Researcher: The target is a rubrerythrin family protein from Bacillota: MKNAKRDITLNEKDSIEDMAQTERTLFYAFARALFKAERHETREMIWRGMERAARNVFFLEGLSDGAQRQ

The starting antibody Fv, numbered sequentially along each chain, is: VH: QVQLQESGPGLVKPSETLSLTCTVSGYSISPGEYSGWIRQPPGKGLEWIGSIDHSGNTYYNPSLKTRVTISVDTSKNQFSLKLSSVTAADTAVYYCARLFFFELGEDGNTLVLIFIWGQGTMVTVSS VL: QSALTQPPSASGSPGQSVTISCTGTSSDVGGYNDVSWYQQHPGKAPKLMIYENSERPSGVPDRFSGSKSGNTASLTVSGLQAEDEADYYCSSGESGNTVVFGGGTKLTVL

In silico complex, binder last:
């Protein structure tokens, strides 16, 4: 059981970069979608998603930088 | 860390109800975001089961619609799948997922991204 | 329902290019709905490889490319490598906020 905690921690660090890549993808996809979106309600939803993705990228990249030093 | 975690019984008897829960960690749902379920029978392809949007509207695969209920418990950051009257054909790995579905213009141009998948949980239907 | 048609298998040698087709109808691929492609290695969850017909997510190498014409979408894997051996699924939206997948293609690297 004790060794499982260590393995989970290592897997968690490796997966942080994958999550950052996902959030970057969402940001760019939303930016492209915002350019195409016609209705105000749709544009507002996309914009809020872009804002959240940007925040998540910033947070995850900070964690990813820390993991890389180990 | 996994942002989505499936939980529920791995074995369900025929004619009973398959019940799974997906626990979401890390972030709040945006208006264009859907929570969904996808399954994969052993050795076979992916099948979308259904989704629920931020307002609680549900959308189901027509082939499963009469047996499927998807619901959300926002107080626990969870969403659930119930599939009634199961048979051996419902044996599969079940994935919960997060996706975006936006209609962008008058011609029905859509953005559909299944961007986060759970690890999957095997459910076997057997006596 | 699995409404989109993919070949069940495809193969190529290292360094070659392989193209996987995904054929639907005017209500999904042939409409204005964008096609996504997912890669799945054994025992793992699928991974998004292409969205909006031809766009690559962050971290996906440019040897993966996608296109769409009429009712058919295509995924091309160039410079084929051993780790590309996996199952590949196309997906499209439909009216009524529903999602369809292709039947899947097992790509073998020879």
């Amino acid at each position: 059981m004790k060794n499982a905690k260590r393995d989970i921690t290592l897997n968690e660090k490796d997966s942080i970069e994958d999550m950052a890549q996902t959030e970057r993808t969402l940001f760019y996809a939303f930016a492209r979608a915002l350019f195409k979106a016609e209705r105000h309600e749709t544009r507002e939803m996309i914009w809020r998603g872009m804002e959240r993705a940007a925040r998540n990228v910033f947070f995850l990249e900070g964690l990813s930088d820390g993991a890389q030093r180990q | 860390q996994v942002q989505l975690q499936e939980s529920g019984p791995g074995l369900v008897k025929p004619s009973e109800t398959l019940s799974l829960t997906c626990t979401v960690s890390g972030y709040s749902i945006s208006p264009g975001e859907y929570s969904g379920w996808i399954r994969q029978p052993p050795g076979k392809g992916l099948e979308w089961i259904g989704s629920i949007d931020h307002s609680g509207n549900t959308y189901y695969n027509p082939s499963l619609k009469t047996r499927v209920t998807i619901s959300v418990d926002t107080s626990k950051n969870q969403f659930s799948l119930k599939l009634s009257s199961v048979t051996a054909a419902d044996t599969a790995v079940y994935y919960c997922a997060r996706l975006f579905f936006f209609e962008l213009g008058e011609d029905g141009n859509t953005l559909v991204l299944i961007f986060i998948w759970g690890q999957g949980t095997m459910v076997t239907v057997s006596s | 329902q699995s409404a989109l048609t993919q070949p069940p298998s495809a193969s190529g040698s290292p360094g070659q290019s392989v193209t996987i087709s995904c054929t639907g109808t005017s209500s999904d691929v042939g409409g204005y709905n964008d096609v996504s492609w997912y890669q799945q290695h054994p025992g793992k969850a699928p991974k998004l490889m292409i969205y909006e017909n031809s766009e690559r997510p962050s971290g996906v190498p440019d040897r993966f490319s996608g296109s769409k014409s009429g009712n058919t979408a295509s995924l091309t894997v160039s410079g084929l490598q051993a780790e590309d051996e996996a199952d590949y699924y196309c997906s499209s939206g439909e009216s009524g906020n529903t999602v369809v997948f292709g039947g899947g293609t097992k790509l073998t690297v020879l």

Modeller: Every structure and binding outcome here comes from computation, and none from experiment.

Researcher: VL Y51, a framework residue, rests against target T25 and A29. Is it true that Y51W would leave binding unaffected?

Modeller: No, predicted binding drops, so the starting design remains our reference. Tryptophan also reaches target Y28 and R32, but VL S58 loses its backbone hydrogen bond to target T25. The larger ring may shift its neighbours.

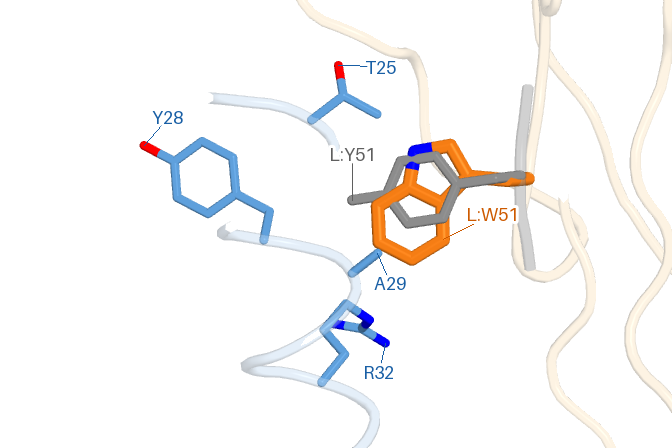
VL Y51W beside target T25, Y28, A29 and R32, with the old side chain gray, the new one orange and the target blue. Each close-up shows one of several predicted models, with close polar atoms joined by dashes; the text counts only contacts that most of the models share.

Researcher: VH E106 in CDR-H3 makes a backbone hydrogen bond to target E38, with their negative charges close together. Would you keep E106S or drop it?

Modeller: Either way; modelled binding hardly shifts, and the reference stays. Serine preserves the bond and removes the like charge, suggesting that the repulsion costs little.

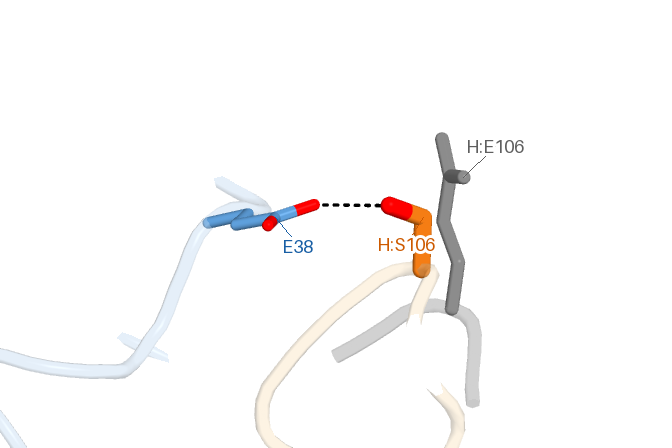
VH E106S beside target E38.

Researcher: VH F100 in CDR-H3 lies against target L26 and F30. What would you anticipate from F100W?

Modeller: Essentially no change in predicted binding, so F100 stays. Tryptophan covers the same residues, and this hydrophobic patch seems to accept either ring.

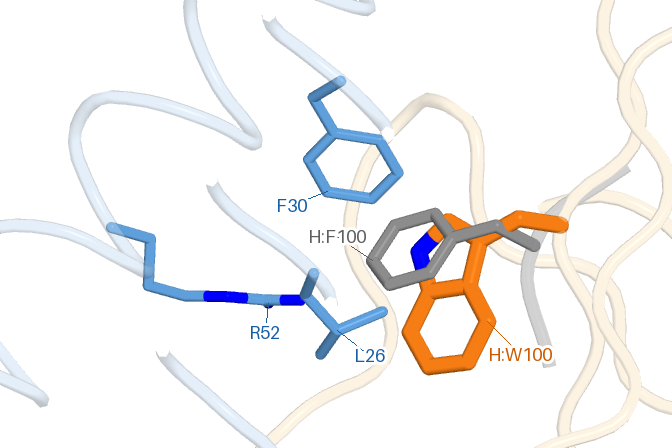
VH F100W with target L26, F30 and R52.

Researcher: VH S30 in CDR-H1 grazes target R52. In CDR-H3, L104 contacts target A33, K36 and A37 and bonds backbone to backbone with E38, while VH F115 touches target L26. Is VH S30Q+L104Y+F115E likely to strengthen binding?

Modeller: No, it is predicted to weaken it greatly, and the design is discarded. No reliable binding arrangement emerges, so there are no new contacts to interpret. A charge beside hydrophobic target L26 could be costly, but no substitution can be blamed individually.

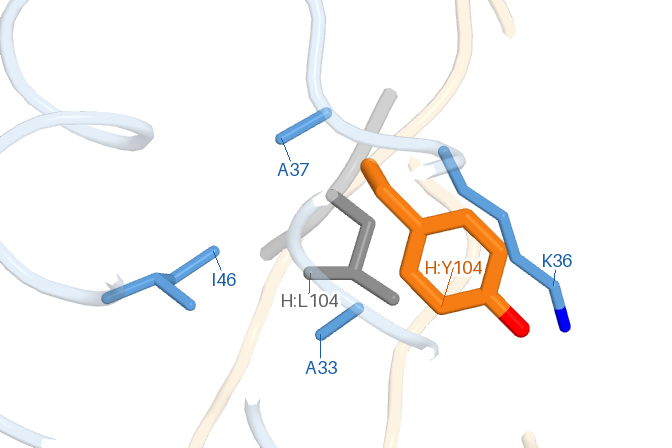
VH L104Y with target A33, K36, A37 and I46.

Researcher: VH I29 in CDR-H1 also just brushes target R52. With those same CDR-H3 positions changed, does VH I29V+L104F+F115P improve binding, or is it a liability?

Modeller: Neither; it is computed to be about neutral, and the reference stands. V29 has no stable contact, and P115 still meets target L26. F104 keeps the packing but loses the backbone bond to target E38. New contacts from VH L113 to target A29 and VH I116 to target T22 may compensate.

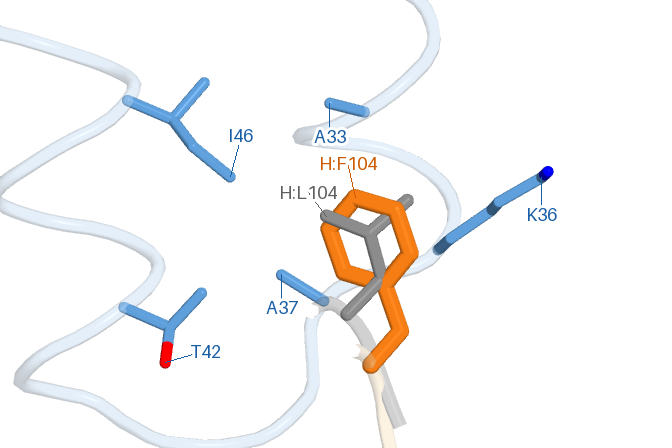
VH L104F with target A33, K36, A37, T42 and I46.

Researcher: Back to VH S30 and its glancing contact with target R52. Tell me if S30L compromises binding.

Modeller: It doesn't; predicted binding strengthens, and this design becomes the reference. Leucine settles against target R52, probably because a longer nonpolar side chain can use the arginine's hydrocarbon stem.

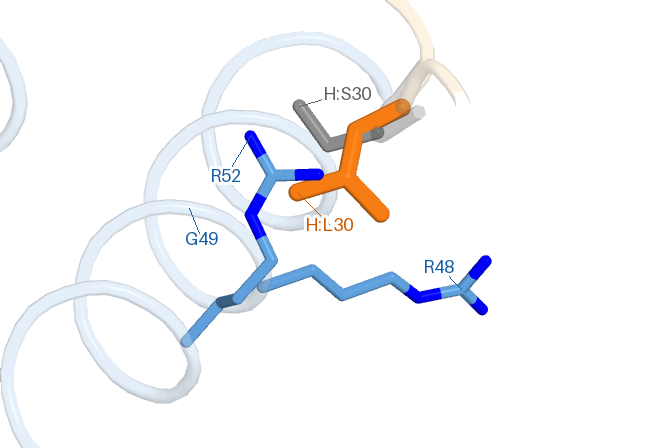
VH S30L near target R48, G49 and R52.

Researcher: VH E33 in CDR-H1 forms a salt bridge with target R52. Would E33Y leave binding unaffected?

Modeller: No, binding is expected to drop, so E33 stays. Tyrosine reaches target F30, but the salt bridge disappears, as do the contacts of VH Y27 and S28 with R52. The acid plausibly holds that arginine where the rest of the loop can engage it.

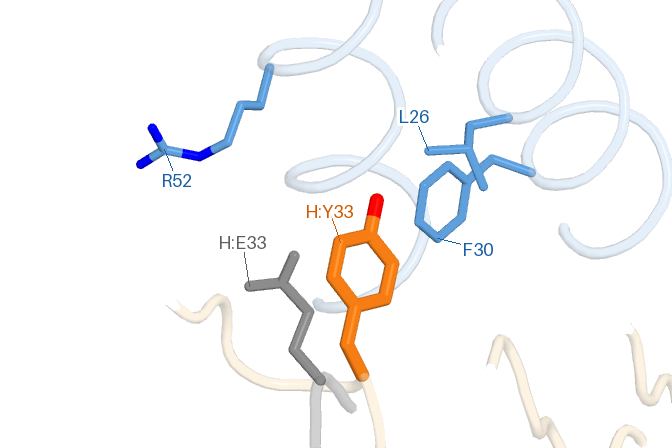
VH E33Y with target L26, F30 and R52.

Researcher: VH S28 in CDR-H1 has a backbone hydrogen bond to target R52. Would you keep S28L or drop it?

Modeller: Either way; predicted binding is about the same, and the reference retains serine. Leucine makes the same bond, which presumably depends little on the side chain.

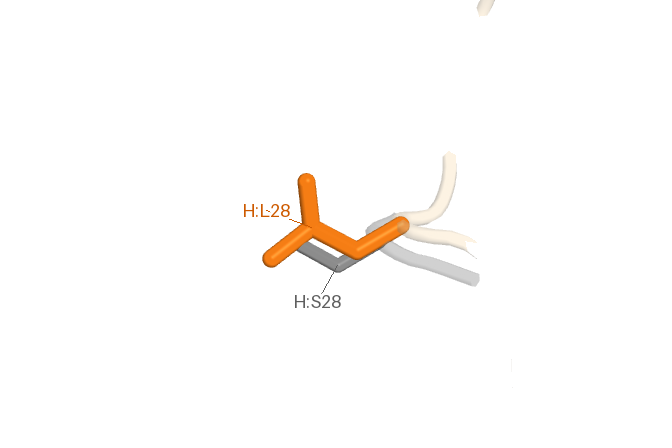
VH S28L, with no target residue near enough to draw.

Researcher: What would you anticipate from VH F100E, replacing the ring that covers target L26 and F30?

Modeller: A decline in modelled binding, so it is set aside. Glutamate still touches target F30 but loses L26. Since tryptophan is tolerated here, the patch appears to prefer a large hydrophobic group to a charge.

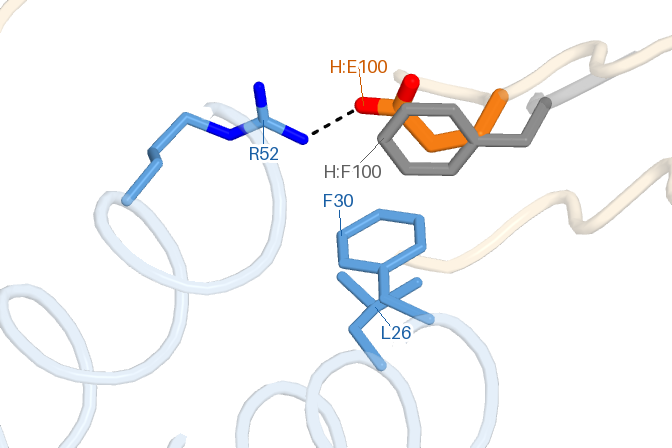
VH F100E with target L26, F30 and R52.

Researcher: VH P31 in CDR-H1 sits against target M45. Is P31D likely to strengthen binding?

Modeller: No, the prediction is weaker binding, and proline stays. Aspartate leaves M45 for a salt bridge and backbone hydrogen bond with target R52, while VH Y27, S28 and L30 lose their hold on that arginine. Proline's rigidity may support a loop arrangement worth more than the new charge pair.

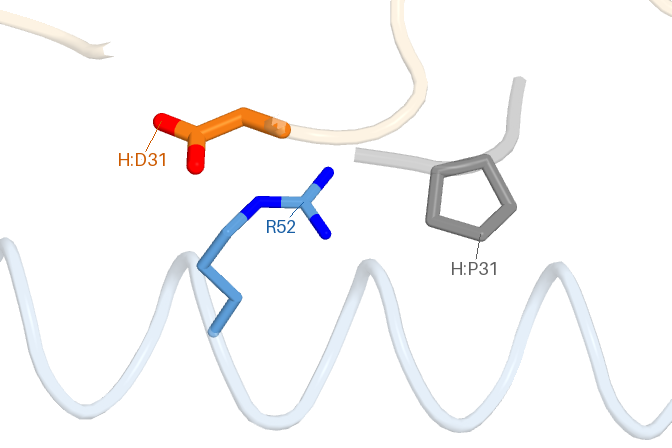
VH P31D beside target R52, with the old binder laid onto the new pose.

Researcher: VL P57 in CDR-L2 contacts target T25. Does P57A improve binding, or is it a liability?

Modeller: It improves predicted binding and joins VH S30L in the reference. Alanine touches the same threonine, so the contacts don't explain the gain.

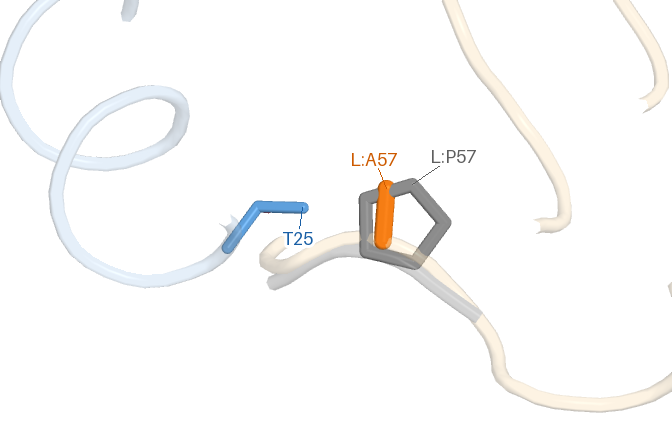
VL P57A beside target T25.

Researcher: VH F102 in CDR-H3 nestles against target M45 and I46. Tell me if F102Y compromises binding.

Modeller: Yes, computed binding is compromised, so F102 stays. Tyrosine keeps those contacts and adds target F30, and VH Y27 gains a hydrogen bond to target N56. None of that explains a decline, though burying a hydroxyl among nonpolar side chains might.

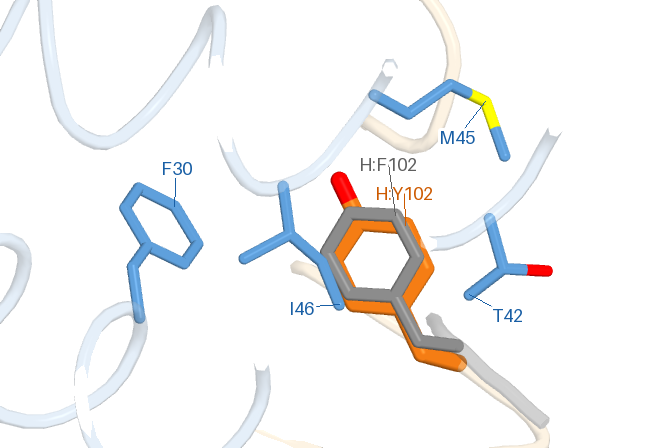
VH F102Y with target F30, T42, M45 and I46.

Researcher: VH L30 leans on target R52, and VH E33 pairs with its charge. VL S58 in CDR-L2 touches target Q21 and makes a backbone hydrogen bond to T25. Is it true that VH L30N+E33D with VL S58V would leave binding unaffected?

Modeller: Yes, it is essentially unaffected in the prediction, and the reference is unchanged. N30 and D33 keep the packing and salt bridge with target R52. V58 adds target R24 and Y28, while VH P31 loses target M45. Each substitution may be harmless, or gains and losses may cancel.

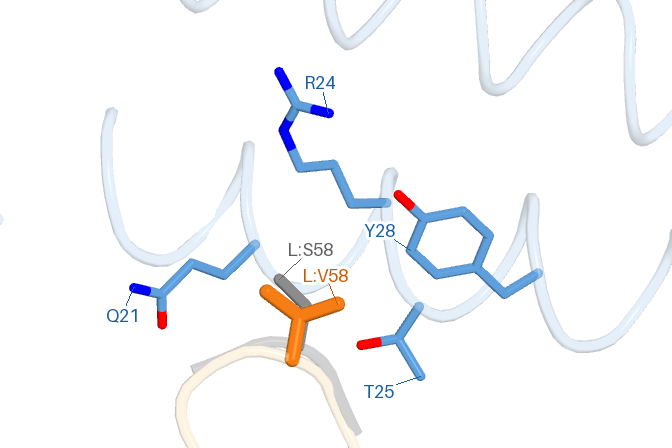
VL S58V with target Q21, R24, T25 and Y28.

Researcher: In the reference's CDR-H3, G105 and E106 now only skim target E38, and F115 rests on target T22 and L26. Would you keep VH G105R+E106S+F115Y or drop it?

Modeller: Keep it; predicted binding improves, making this the reference. R105 forms a salt bridge with target E38, and S106 hydrogen bonds to it. Y115 retains its packing and adds a hydrogen bond to target R52, while VH Y27 bonds to target N56. E106S alone is neutral in the starting design, which hints that its partners matter, but neither is tested alone.

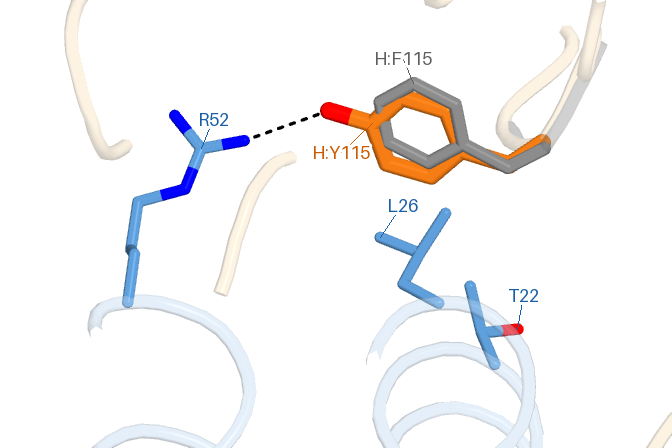
VH F115Y with target T22, L26 and R52.

Researcher: VH L104 still lies along target A33, K36 and A37, its backbone bonded to E38. VL Y51 touches target T25 and A29, and VL E55 in CDR-L2 packs and forms a salt bridge with target R32. What would you anticipate from VH L104F with VL Y51F+E55D?

Modeller: A large decline in predicted binding, so none is adopted. F51 keeps its contacts, and D55 keeps the salt bridge without the packing. F104 again loses the backbone bond to target E38, and now VH R105's salt bridge and VH S106's backbone bond go too. L104F is tolerated in an earlier combination, so it may cost more once the loop relies on E38, but the VL substitutions could also contribute.

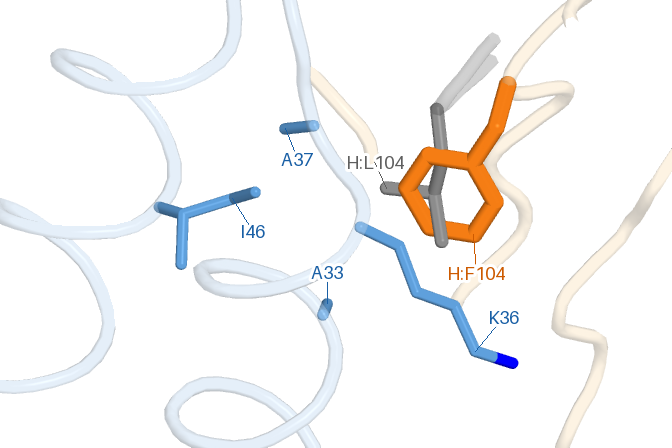
VH L104F with target A33, K36, A37 and I46.

Researcher: Which design is best overall?

Modeller: The one carrying VH S30L+G105R+E106S+F115Y and VL P57A. Its interface is confidently modelled, and it is predicted to bind far better than the starting design: VH: QVQLQESGPGLVKPSETLSLTCTVSGYSILPGEYSGWIRQPPGKGLEWIGSIDHSGNTYYNPSLKTRVTISVDTSKNQFSLKLSSVTAADTAVYYCARLFFFELRSDGNTLVLIYIWGQGTMVTVSS VL: QSALTQPPSASGSPGQSVTISCTGTSSDVGGYNDVSWYQQHPGKAPKLMIYENSERASGVPDRFSGSKSGNTASLTVSGLQAEDEADYYCSSGESGNTVVFGGGTKLTVL

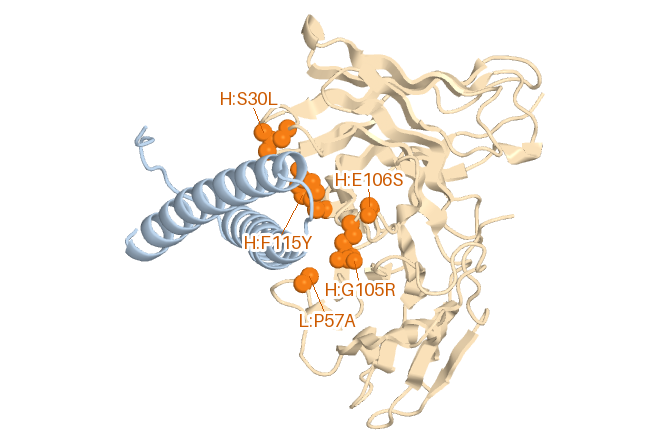
The final complex, with the target pale blue, the binder pale orange and side chains that differ from the start as orange spheres.

Researcher: What does this target want from a binder?

Modeller: The predictions favor hydrophobic CDR-H3 contacts flanked by complementary charges. VH F100 and F102 cover target L26, F30, M45 and I46, with tryptophan also acceptable at VH 100. Around target R52, they favor an acid at VH 33, leucine at VH 30 and proline at VH 31. VH L104 supplies a backbone bond to target E38, and VH R105, S106 and Y115 help as a set, adding polar bonds to E38 and R52. In VL, E52 and E55 pair with the basic patch at target R32 and K36, while Y51 and A57 suit the surface at target T25.

The predictions argue against an acid at VH 100 or 31, tyrosine at VH 102 or 33, and tryptophan at VL 51. They also discourage gaining a new contact at the expense of the existing bonds around target R52, or disturbing those around E38.